Tuning a minibinder against Sjogrens syndrome scleroderma autoantigen 1

The target was Sjogrens syndrome scleroderma autoantigen 1 from Thermoprotei, or possibly one domain of it. Its binding site consisted of a helix near the N terminus and the neighboring loops.

Target sequence: MEAEVDPVKKMAELIKAGAVMLAETCPYPGCGLPLFRLKTGEVVCPVHGRVYLVKTEEEARAVKTSVSLAMTLDRIEERALMEMNAMLSERGEIDPTELIRWLEVVERVRRIKSVIASRPSSTK

Starting minibinder, 87 residues: SLPRRAIAELMKMFDKFVGNEEAIEFAYEALRNVGFPEKHVEILKKLVEKYRNDPEMMKIIFRNMVSRLKSMGAREKDLRRLIEILN

The two are predicted to dock like this:
């Protein structure tokens, strides 16, 4: 809930679009919001987007892996930005090869994040 | 059979739900009786509070509540009581 998104407004939008509030709760740690089933049959959290209600340990592990990947990608991007800022803050010459390598890391991370946002579990 | 008929009747009563505070409160109780989580009932209360003056939104909320009562196997007694309150 740190994103300043009003979850009640999001839930109203879902219900208005025909979604049904389920008894199940979002599996993301600390969330606690009810899940919704869309007319398409997909299950979503108002904040986290599509969520699969898992029935096996293998399905549960796949969900945990997807969440772990997203968190790792965020950390990689943050680190890359810190390294580039450190290069820019030094008084000496900047090594353009190293800067380009970090920029490529950020670009790849953002591309992967975009794919994950479309399909939370299947892009690997 | 009898619960299905009550659900079908409730689905025709969306207009009577709007502004009916007794019916709204009993719908929460009926949801609790089928095991709908208290945290989710509290969220439904926040939705009703925010949208109580929007008749179309209130009808959609009611449909959602009745859908949950149907899916979770609400007792005929509770469904008939809700119908009685709406009449």
């Amino acid at each position: 809930m740190e994103a300043e998104v009003d979850p009640v407004k999001k839930m109203a939008e879902l219900i208005k679009a025909g979604a049904v509030m389920l008894a199940e709760t979002c599996p993301y740690p600390g969330c606690g919001l009810p899940l919704f089933r869309l007319k398409t049959g997909e299950v979503v959290c108002p904040v986290h987007g599509r969520v699969y209600l898992v029935k096996t340990e293998e399905e549960a592990r796949a969900v945990k892996t997807s969440v772990s990947l997203a968190m790792t990608l965020d950390r990689i991007e943050e680190r890359a930005l810190m390294e580039m800022n450190a290069m820019l803050s030094e008084r000496g010459e900047i090594d353009p090869t190293e800067l380009i390598r970090w920029l490529e890391v950020v670009e790849r991370v953002r591309r992967i994040k975009s794919v994950i946002a479309s399909r939370p579990s299947s892009t690997k | 059979s009898l619960p299905r008929r009550a659900i079908a009747e409730l689905m025709k009563m969306f207009d009577k739900f709007v502004g009916n505070e007794e019916a709204i409160e009993f719908a929460y109780e009926a949801l609790r009786n089928v095991g709908f989580p208290e945290k989710h009932v509290e969220i439904l209360k926040k939705l009703v509070e925010k949208y109580r003056n929007d008749p179309e939104m209130m009808k959609i909320i009611f449909r959602n509540m009745v859908s949950r009562l149907k899916s979770m196997g609400a007792r005929e007694k509770d469904l008939r009581r809700l119908i009685e309150i709406l009449n």

All structures and outcomes described here were computed, so they are plausible predictions that no measurement has verified.

The target's helix presented Val8, Met11, Ala12, Ile15 and Lys16. Its loops supplied Asp6, Pro34 and the stretch from Ala19 to Glu24, which offered both nonpolar side chains and backbone groups for hydrogen bonding. The binder met this surface with helix 3, the loop before it, and helix 4. Each step made one or two mutations in the best design so far, and these were carried forward only if predicted binding improved.

1. The first step changed Asn33 to Glu and Lys46 to Met. Asn33, in helix 2, had no lasting contact with the target, while Lys46, in helix 3, rested against target Val8. With both mutations, the binder was predicted to hold the target far less firmly. It could not be placed reliably on the target, so neither the cause nor the mutation responsible could be identified.

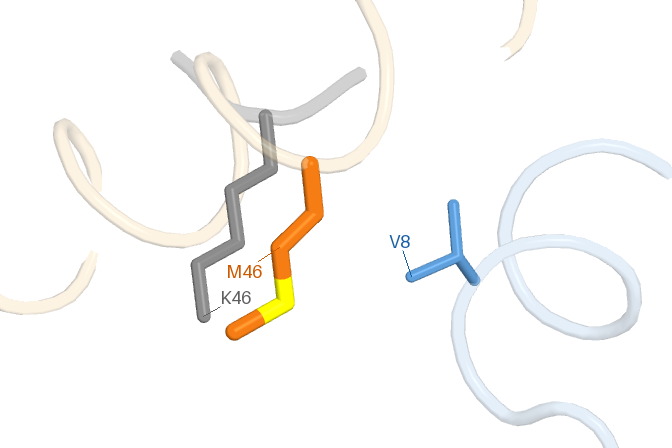
Lys46 to Met beside target Val8, with the old side chain in gray, the new one in orange and the target in blue. These views use one predicted model apiece and draw its polar contacts as dashes; the text goes by what most predictions agree on, which may be fewer bonds.

2. Lys50 to Glu reversed the charge of a helix 3 residue that formed a salt bridge with target Asp6. The variant's predicted affinity came out about even with the best design so far. Glu50 found no steady partner, which suggested that the salt bridge had contributed little, as is common for ion pairs exposed to water.

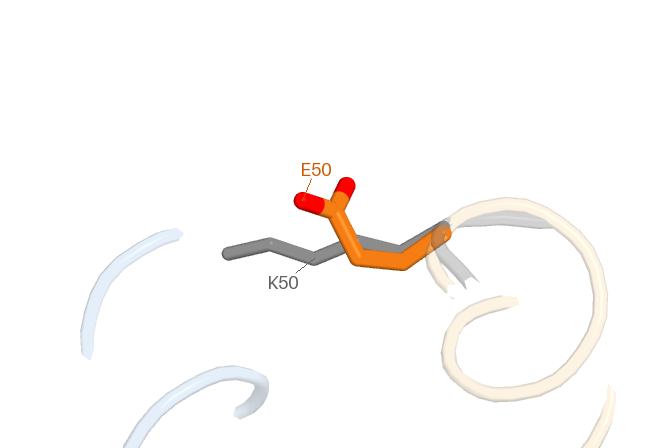
Lys50 to Glu, with the old binder laid onto the new pose.

3. His40 to Phe replaced a helix 3 residue that hydrogen bonded to the backbone of target Ala23 and Glu24 and lay against target Ala23 and Pro34. In silico, the mutation lowered affinity sharply, and no trustworthy bound arrangement emerged. Phenylalanine keeps a flat ring but lacks histidine's nitrogens, so it probably left the target's backbone without a polar partner.

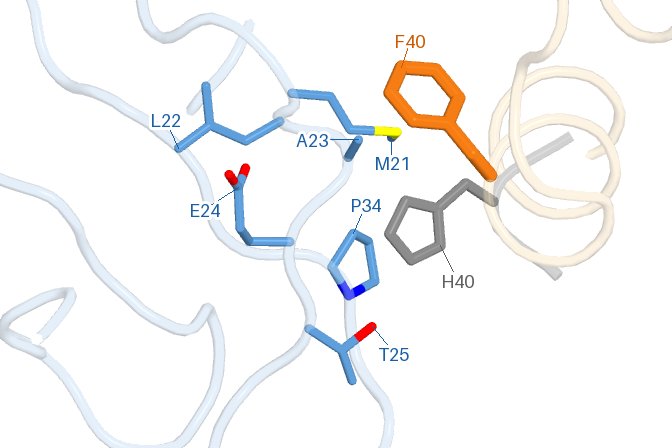
His40 to Phe, laid onto the earlier design's pose, near target Met21 to Thr25 and Pro34.

4. Asn64 to Leu altered helix 4, where the asparagine touched target Ile15 and Val20 and hydrogen bonded to the backbone of target Ala19 and Met21. Computationally, this binder bound much less favorably than the best design so far, and its position on the target was uncertain. Leucine is close to asparagine in size, so the likely loss was the amide, which can both donate and accept hydrogen bonds along an exposed backbone.

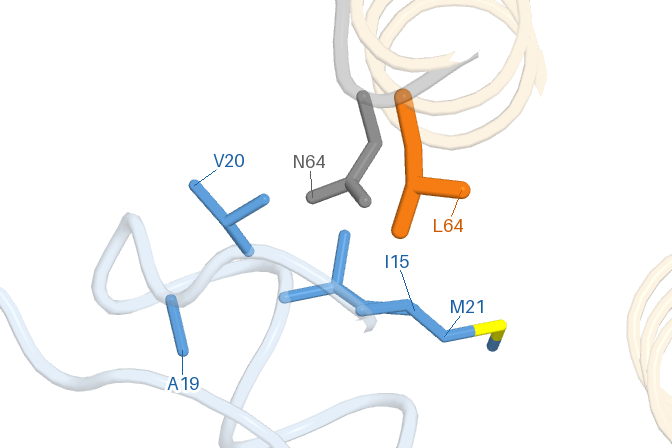
Asn64 to Leu among target Ile15, Ala19, Val20 and Met21.

5. His40 to Asn put a smaller polar group where the histidine met target Ala23, Glu24 and Pro34. Swapped into the best design so far, it severely impaired modelled binding. No dependable complex was available to show why, but in this background polarity alone was apparently not enough to replace the histidine.

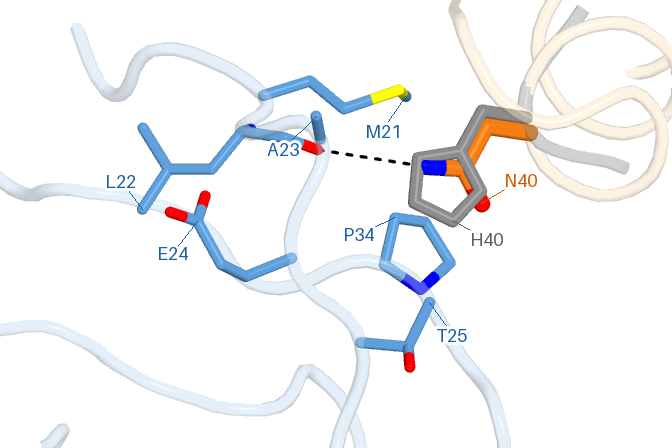
His40 to Asn beside target Met21 to Thr25 and Pro34.

6. Arg68 to Ile changed a helix 4 residue that leaned on target Val20 and hydrogen bonded to the backbone of target Met21. Predicted affinity improved, and the mutation was kept. Ile68 packed against target Met21, and binder Ser67 gained a contact with target Val20. A compact hydrophobic side chain probably suited this patch better than a long charged one, which is costly to immobilize and strip of water.

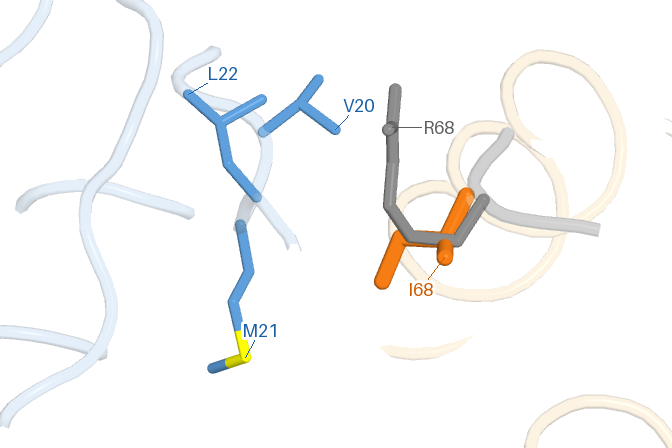
Arg68 to Ile next to target Val20, Met21 and Leu22.

7. His40 to Asn and Lys50 to Glu were then combined in the Ile68 design. There His40 bonded to the backbone of target Ala23 and touched target Ala23 and Pro34, while Lys50 paired with target Asp6. With both mutations, the binder was predicted to hold the target about as firmly. Asn40 bonded to the backbone of target Leu22 and Ala23, Glu50 lay against target Val8, and binder Met72 lost its contact with target Ala23. The contrast with step 5 suggested that Ile68 steadied the interface enough to tolerate Asn40, although a role for Glu50 could not be excluded.

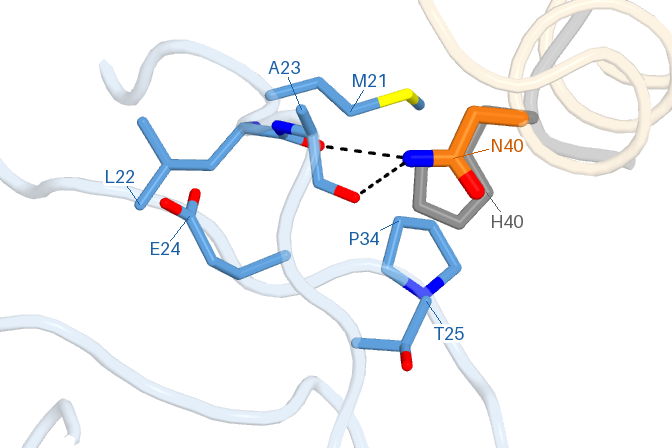
His40 to Asn, shown with target Met21 to Thr25 and Pro34.

8. Ile60 to Ala shortened a helix 4 side chain that contacted target Ile15 and Lys16. The variant's computed affinity came out ahead of the best design so far, and Ala60 was carried forward. It still touched target Ile15. Elsewhere, binder His40 gained packing with target Met21 and a hydrogen bond to the backbone of target Leu22, while binder Lys46 left target Val8. Removing bulk may have let the binder settle more snugly against the target's loop.

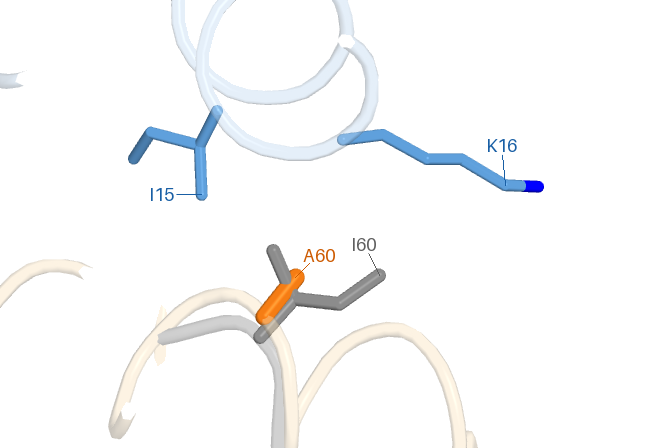
Ile60 to Ala facing target Ile15 and Lys16.

9. Ile43 to Leu came with Asn64 to Tyr. Ile43, in helix 3, sat against target Met11 and Pro34, and Asn64 bonded to the backbone of target Ala19 and Met21. In silico, the pair greatly lowered affinity, leaving no credible binding geometry. Losing the amide for a bulky ring was a plausible cause, in line with step 4, but the effect of Leu43 was not separated.

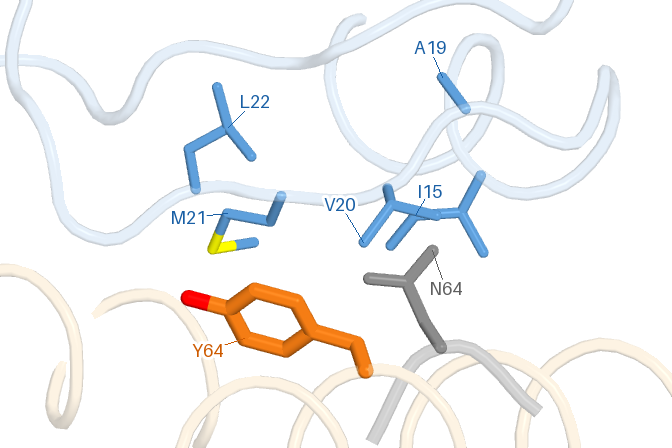
Asn64 to Tyr near target Ile15 and Ala19 to Leu22.

10. Ile61 to Leu and Met72 to Trp changed helix 4 residues that only grazed target Ile15 and Ala23, respectively. Computationally, this binder bound comparably to the best design so far. Each new side chain made fuller contact with the same partner, but binder Asn64 lost its packing with target Val20. The gains and the loss may have offset each other.

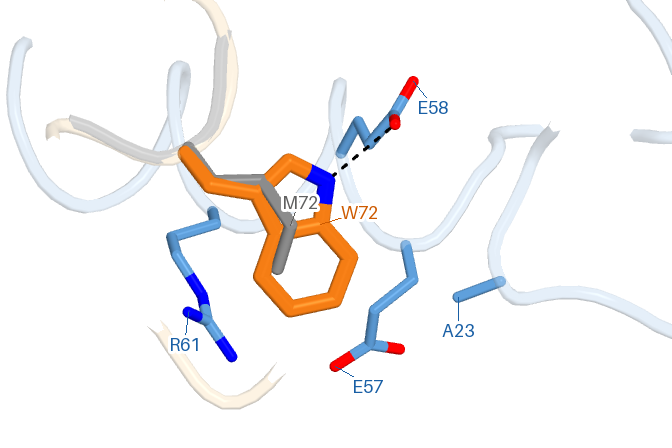
Met72 to Trp, with the old binder laid onto the new pose, near target Ala23, Glu57, Glu58 and Arg61.

11. Arg4 to Glu and Ala8 to Lys altered charges on the binder's helix 1, where neither residue had a steady target contact. Introduced into the best design so far, they left predicted binding essentially unchanged. The new side chains did not engage the target either, which probably explained the indifference.

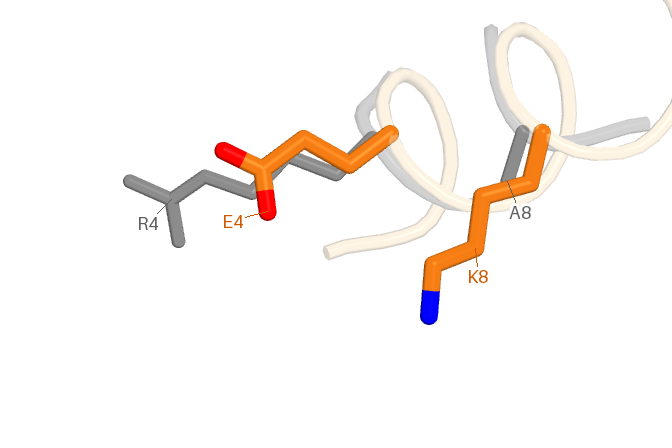
Arg4 to Glu and Ala8 to Lys, with no target residue close enough to be drawn.

12. Lys39 to Tyr replaced a helix 3 residue that just brushed target Gly32. Predicted affinity was about the same. Tyr39 formed a hydrogen bond to the backbone of target Gly32, but at the rim of an interface such a bond may merely replace one with water.

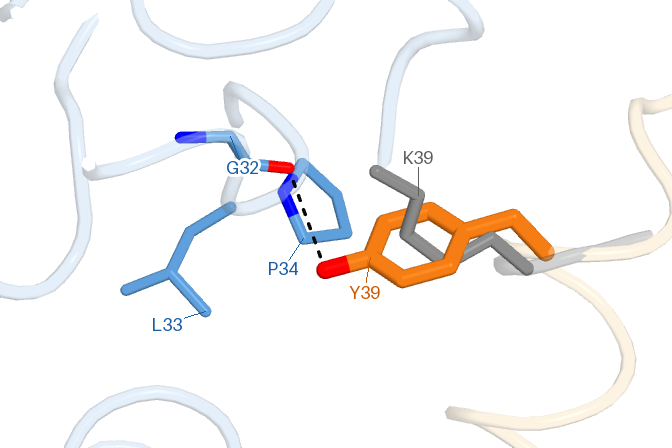
Lys39 to Tyr beside target Gly32, Leu33 and Pro34.

13. Leu47 to Ile moved the branch point of a helix 3 side chain that rested on target Val8 and Ala12. With Ile47, the binder was expected to hold the target about as firmly. The isoleucine made only light contact with target Val8, Met11, Ala12, Ile15 and Met21, and binder His40 gained a bond to the backbone of target Glu24. This hydrophobic patch seemed to accept either shape at the same size.

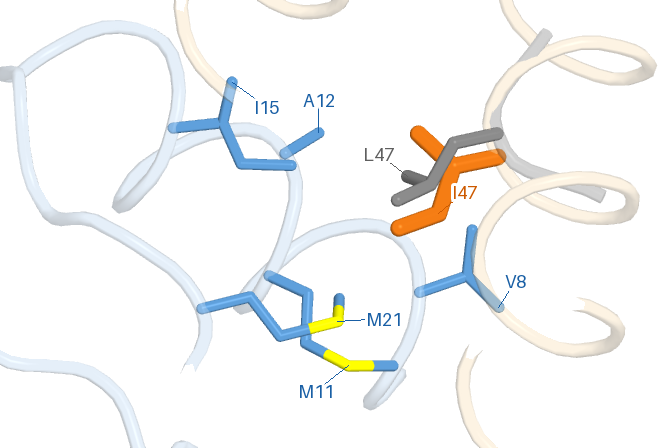
Leu47 to Ile among target Val8, Met11, Ala12, Ile15 and Met21.

14. Leu44 to Tyr and Leu47 to Phe placed aromatic rings on helix 3, where Leu44 touched target Met21 and Leu47 touched target Val8 and Ala12. The variant's modelled affinity came out far behind the best design so far. Tyr44 still met target Met21 and Phe47 added target Met11 and Ile15, while binder Lys50 lost its salt bridge to target Asp6. Step 2 made that bridge an unlikely explanation. More probably the added bulk disturbed the fit, though neither ring was tested alone.

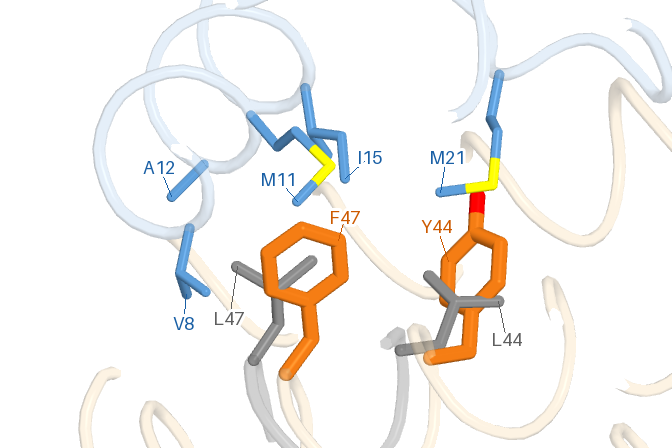
Leu44 to Tyr and Leu47 to Phe against target Val8, Met11, Ala12, Ile15 and Met21.

15. Phe14 to Pro, in helix 1, was paired with Ser71 to Asn, in helix 4. Neither original residue was in steady contact with the target. In silico, the pair raised affinity, and both mutations were kept. Pro14 made no lasting contact, Asn71 only skimmed target Val20, and binder Asn64 lost its packing with that valine. These contacts did not explain the gain, and neither mutation could be credited alone.

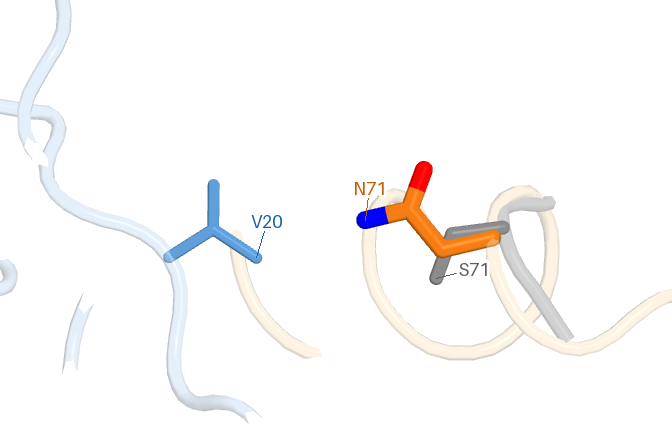
Ser71 to Asn near target Val20.

16. Asn64 to Val and Ile68 to Leu were made together in helix 4. Asn64 touched target Ile15 and bonded to the backbone of target Ala19 and Met21, and Ile68 lay against that methionine. Computationally, the variant bound far less favorably than the best design so far. Val64 kept only the contact with target Ile15, while Leu68 touched target Met21 and Leu22. Binder Phe36 and His40 lost their hold on target Leu22 and binder Ser67 left target Val20, although binder Lys50 reached target Val8. Either mutation could have loosened the grip on the loop.

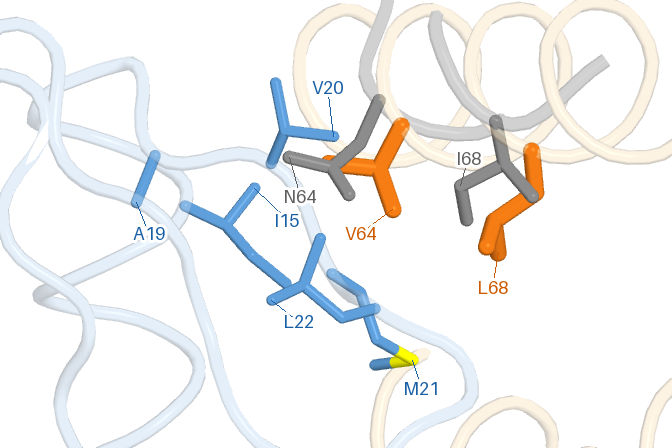
Asn64 to Val and Ile68 to Leu along target Ile15 and Ala19 to Leu22.

17. Ile68 to Leu was next made alone, at the contact with target Met21. Swapped into the best design so far, it greatly impaired predicted binding. Leu68 still touched the methionine and binder Lys50 again reached target Val8, but binder Phe36 and His40 lost the same interactions with target Leu22, and binder Ala60 left target Ile15. Leucine's different branching probably shifted how the binder sat. Since this mutation sufficed for a large loss, step 16 revealed little about Val64.

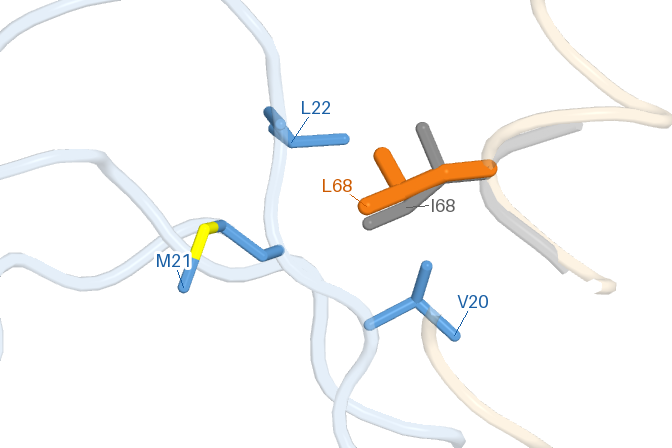
Ile68 to Leu next to target Val20, Met21 and Leu22.

18. Leu44 to Ile reshaped a helix 3 side chain that also lay against target Met21. Computed affinity was essentially unaltered. Ile44 kept the contact, which suggested that branching mattered much less here than at binder position 68.

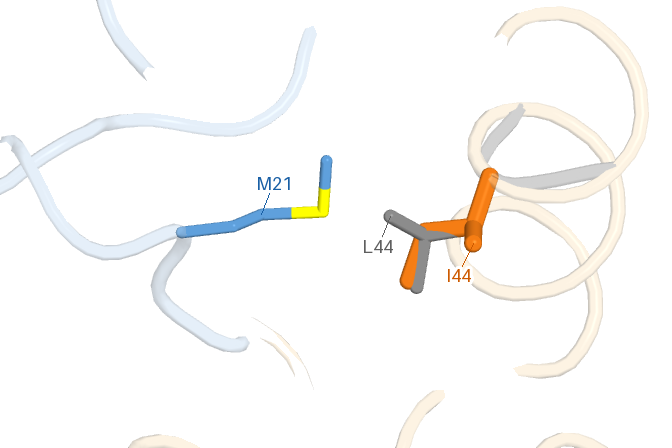
Leu44 to Ile beside target Met21.

19. Leu44 to His brought a polar ring to the same contact with target Met21. With His44, the binder was predicted to hold the target about as firmly. The histidine still packed against the methionine, although binder Asn64 lost its bond to the backbone of target Ala19. Position 44 appeared to accept varied side chains of moderate size.

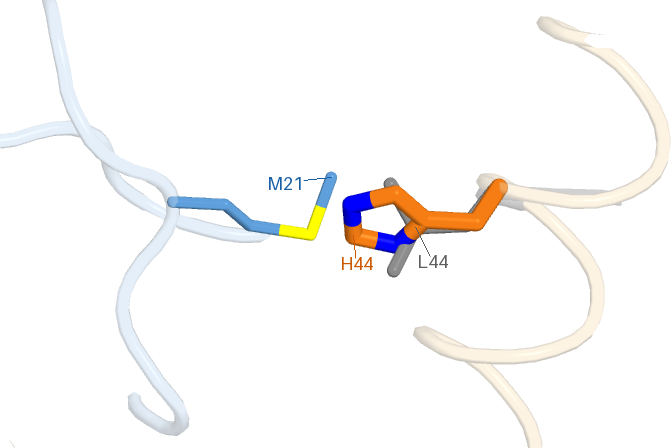
Leu44 to His beside target Met21.

The best design overall came from step 15. It carried Phe14 to Pro, Ile60 to Ala, Arg68 to Ile and Ser71 to Asn, and was predicted to bind far better than the start, with a confidently modelled interface.

Final sequence: SLPRRAIAELMKMPDKFVGNEEAIEFAYEALRNVGFPEKHVEILKKLVEKYRNDPEMMKAIFRNMVSILKNMGAREKDLRRLIEILN

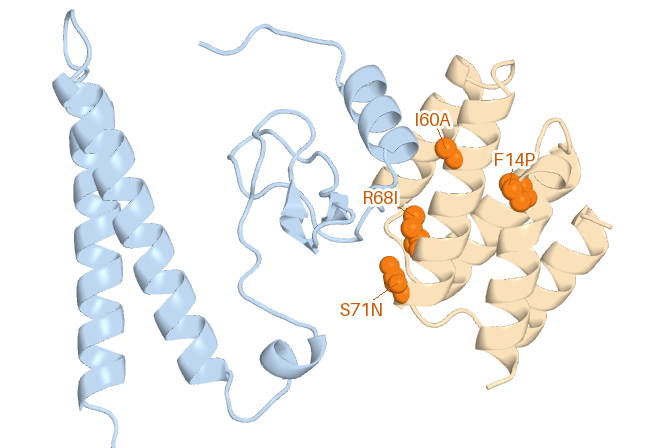
The whole final complex, with the target in pale blue, the binder in pale orange and the side chains that differ from the start as orange spheres.

The predictions favored a binder that met the backbone of the target's loop with polar side chains. Binder His40 bonded to target Leu22 and Ala23, and binder Asn64 to target Ala19 and Met21. Histidine was the dependable choice at position 40, since asparagine was tolerated only alongside Ile68 and Glu50. The predictions also favored isoleucine at binder position 68, against target Met21, and a small alanine at position 60, against target Ile15. Pro14 and Asn71 were supported only as a pair, for reasons that remained unclear.

Around these positions, binder Phe36, Pro37, Ile43, Leu44, Leu47, Tyr51 and Met57 covered the target's nonpolar surface, with medium-sized side chains serving well at 44 and 47. Charge changes on helix 1 or at position 50, and added contacts at the rim, made little predicted difference. The changes to avoid, according to the predictions, were phenylalanine at 40, loss of the amide at 64, leucine or arginine at 68, tyrosine at 44 together with phenylalanine at 47, and the combination of Glu33 with Met46.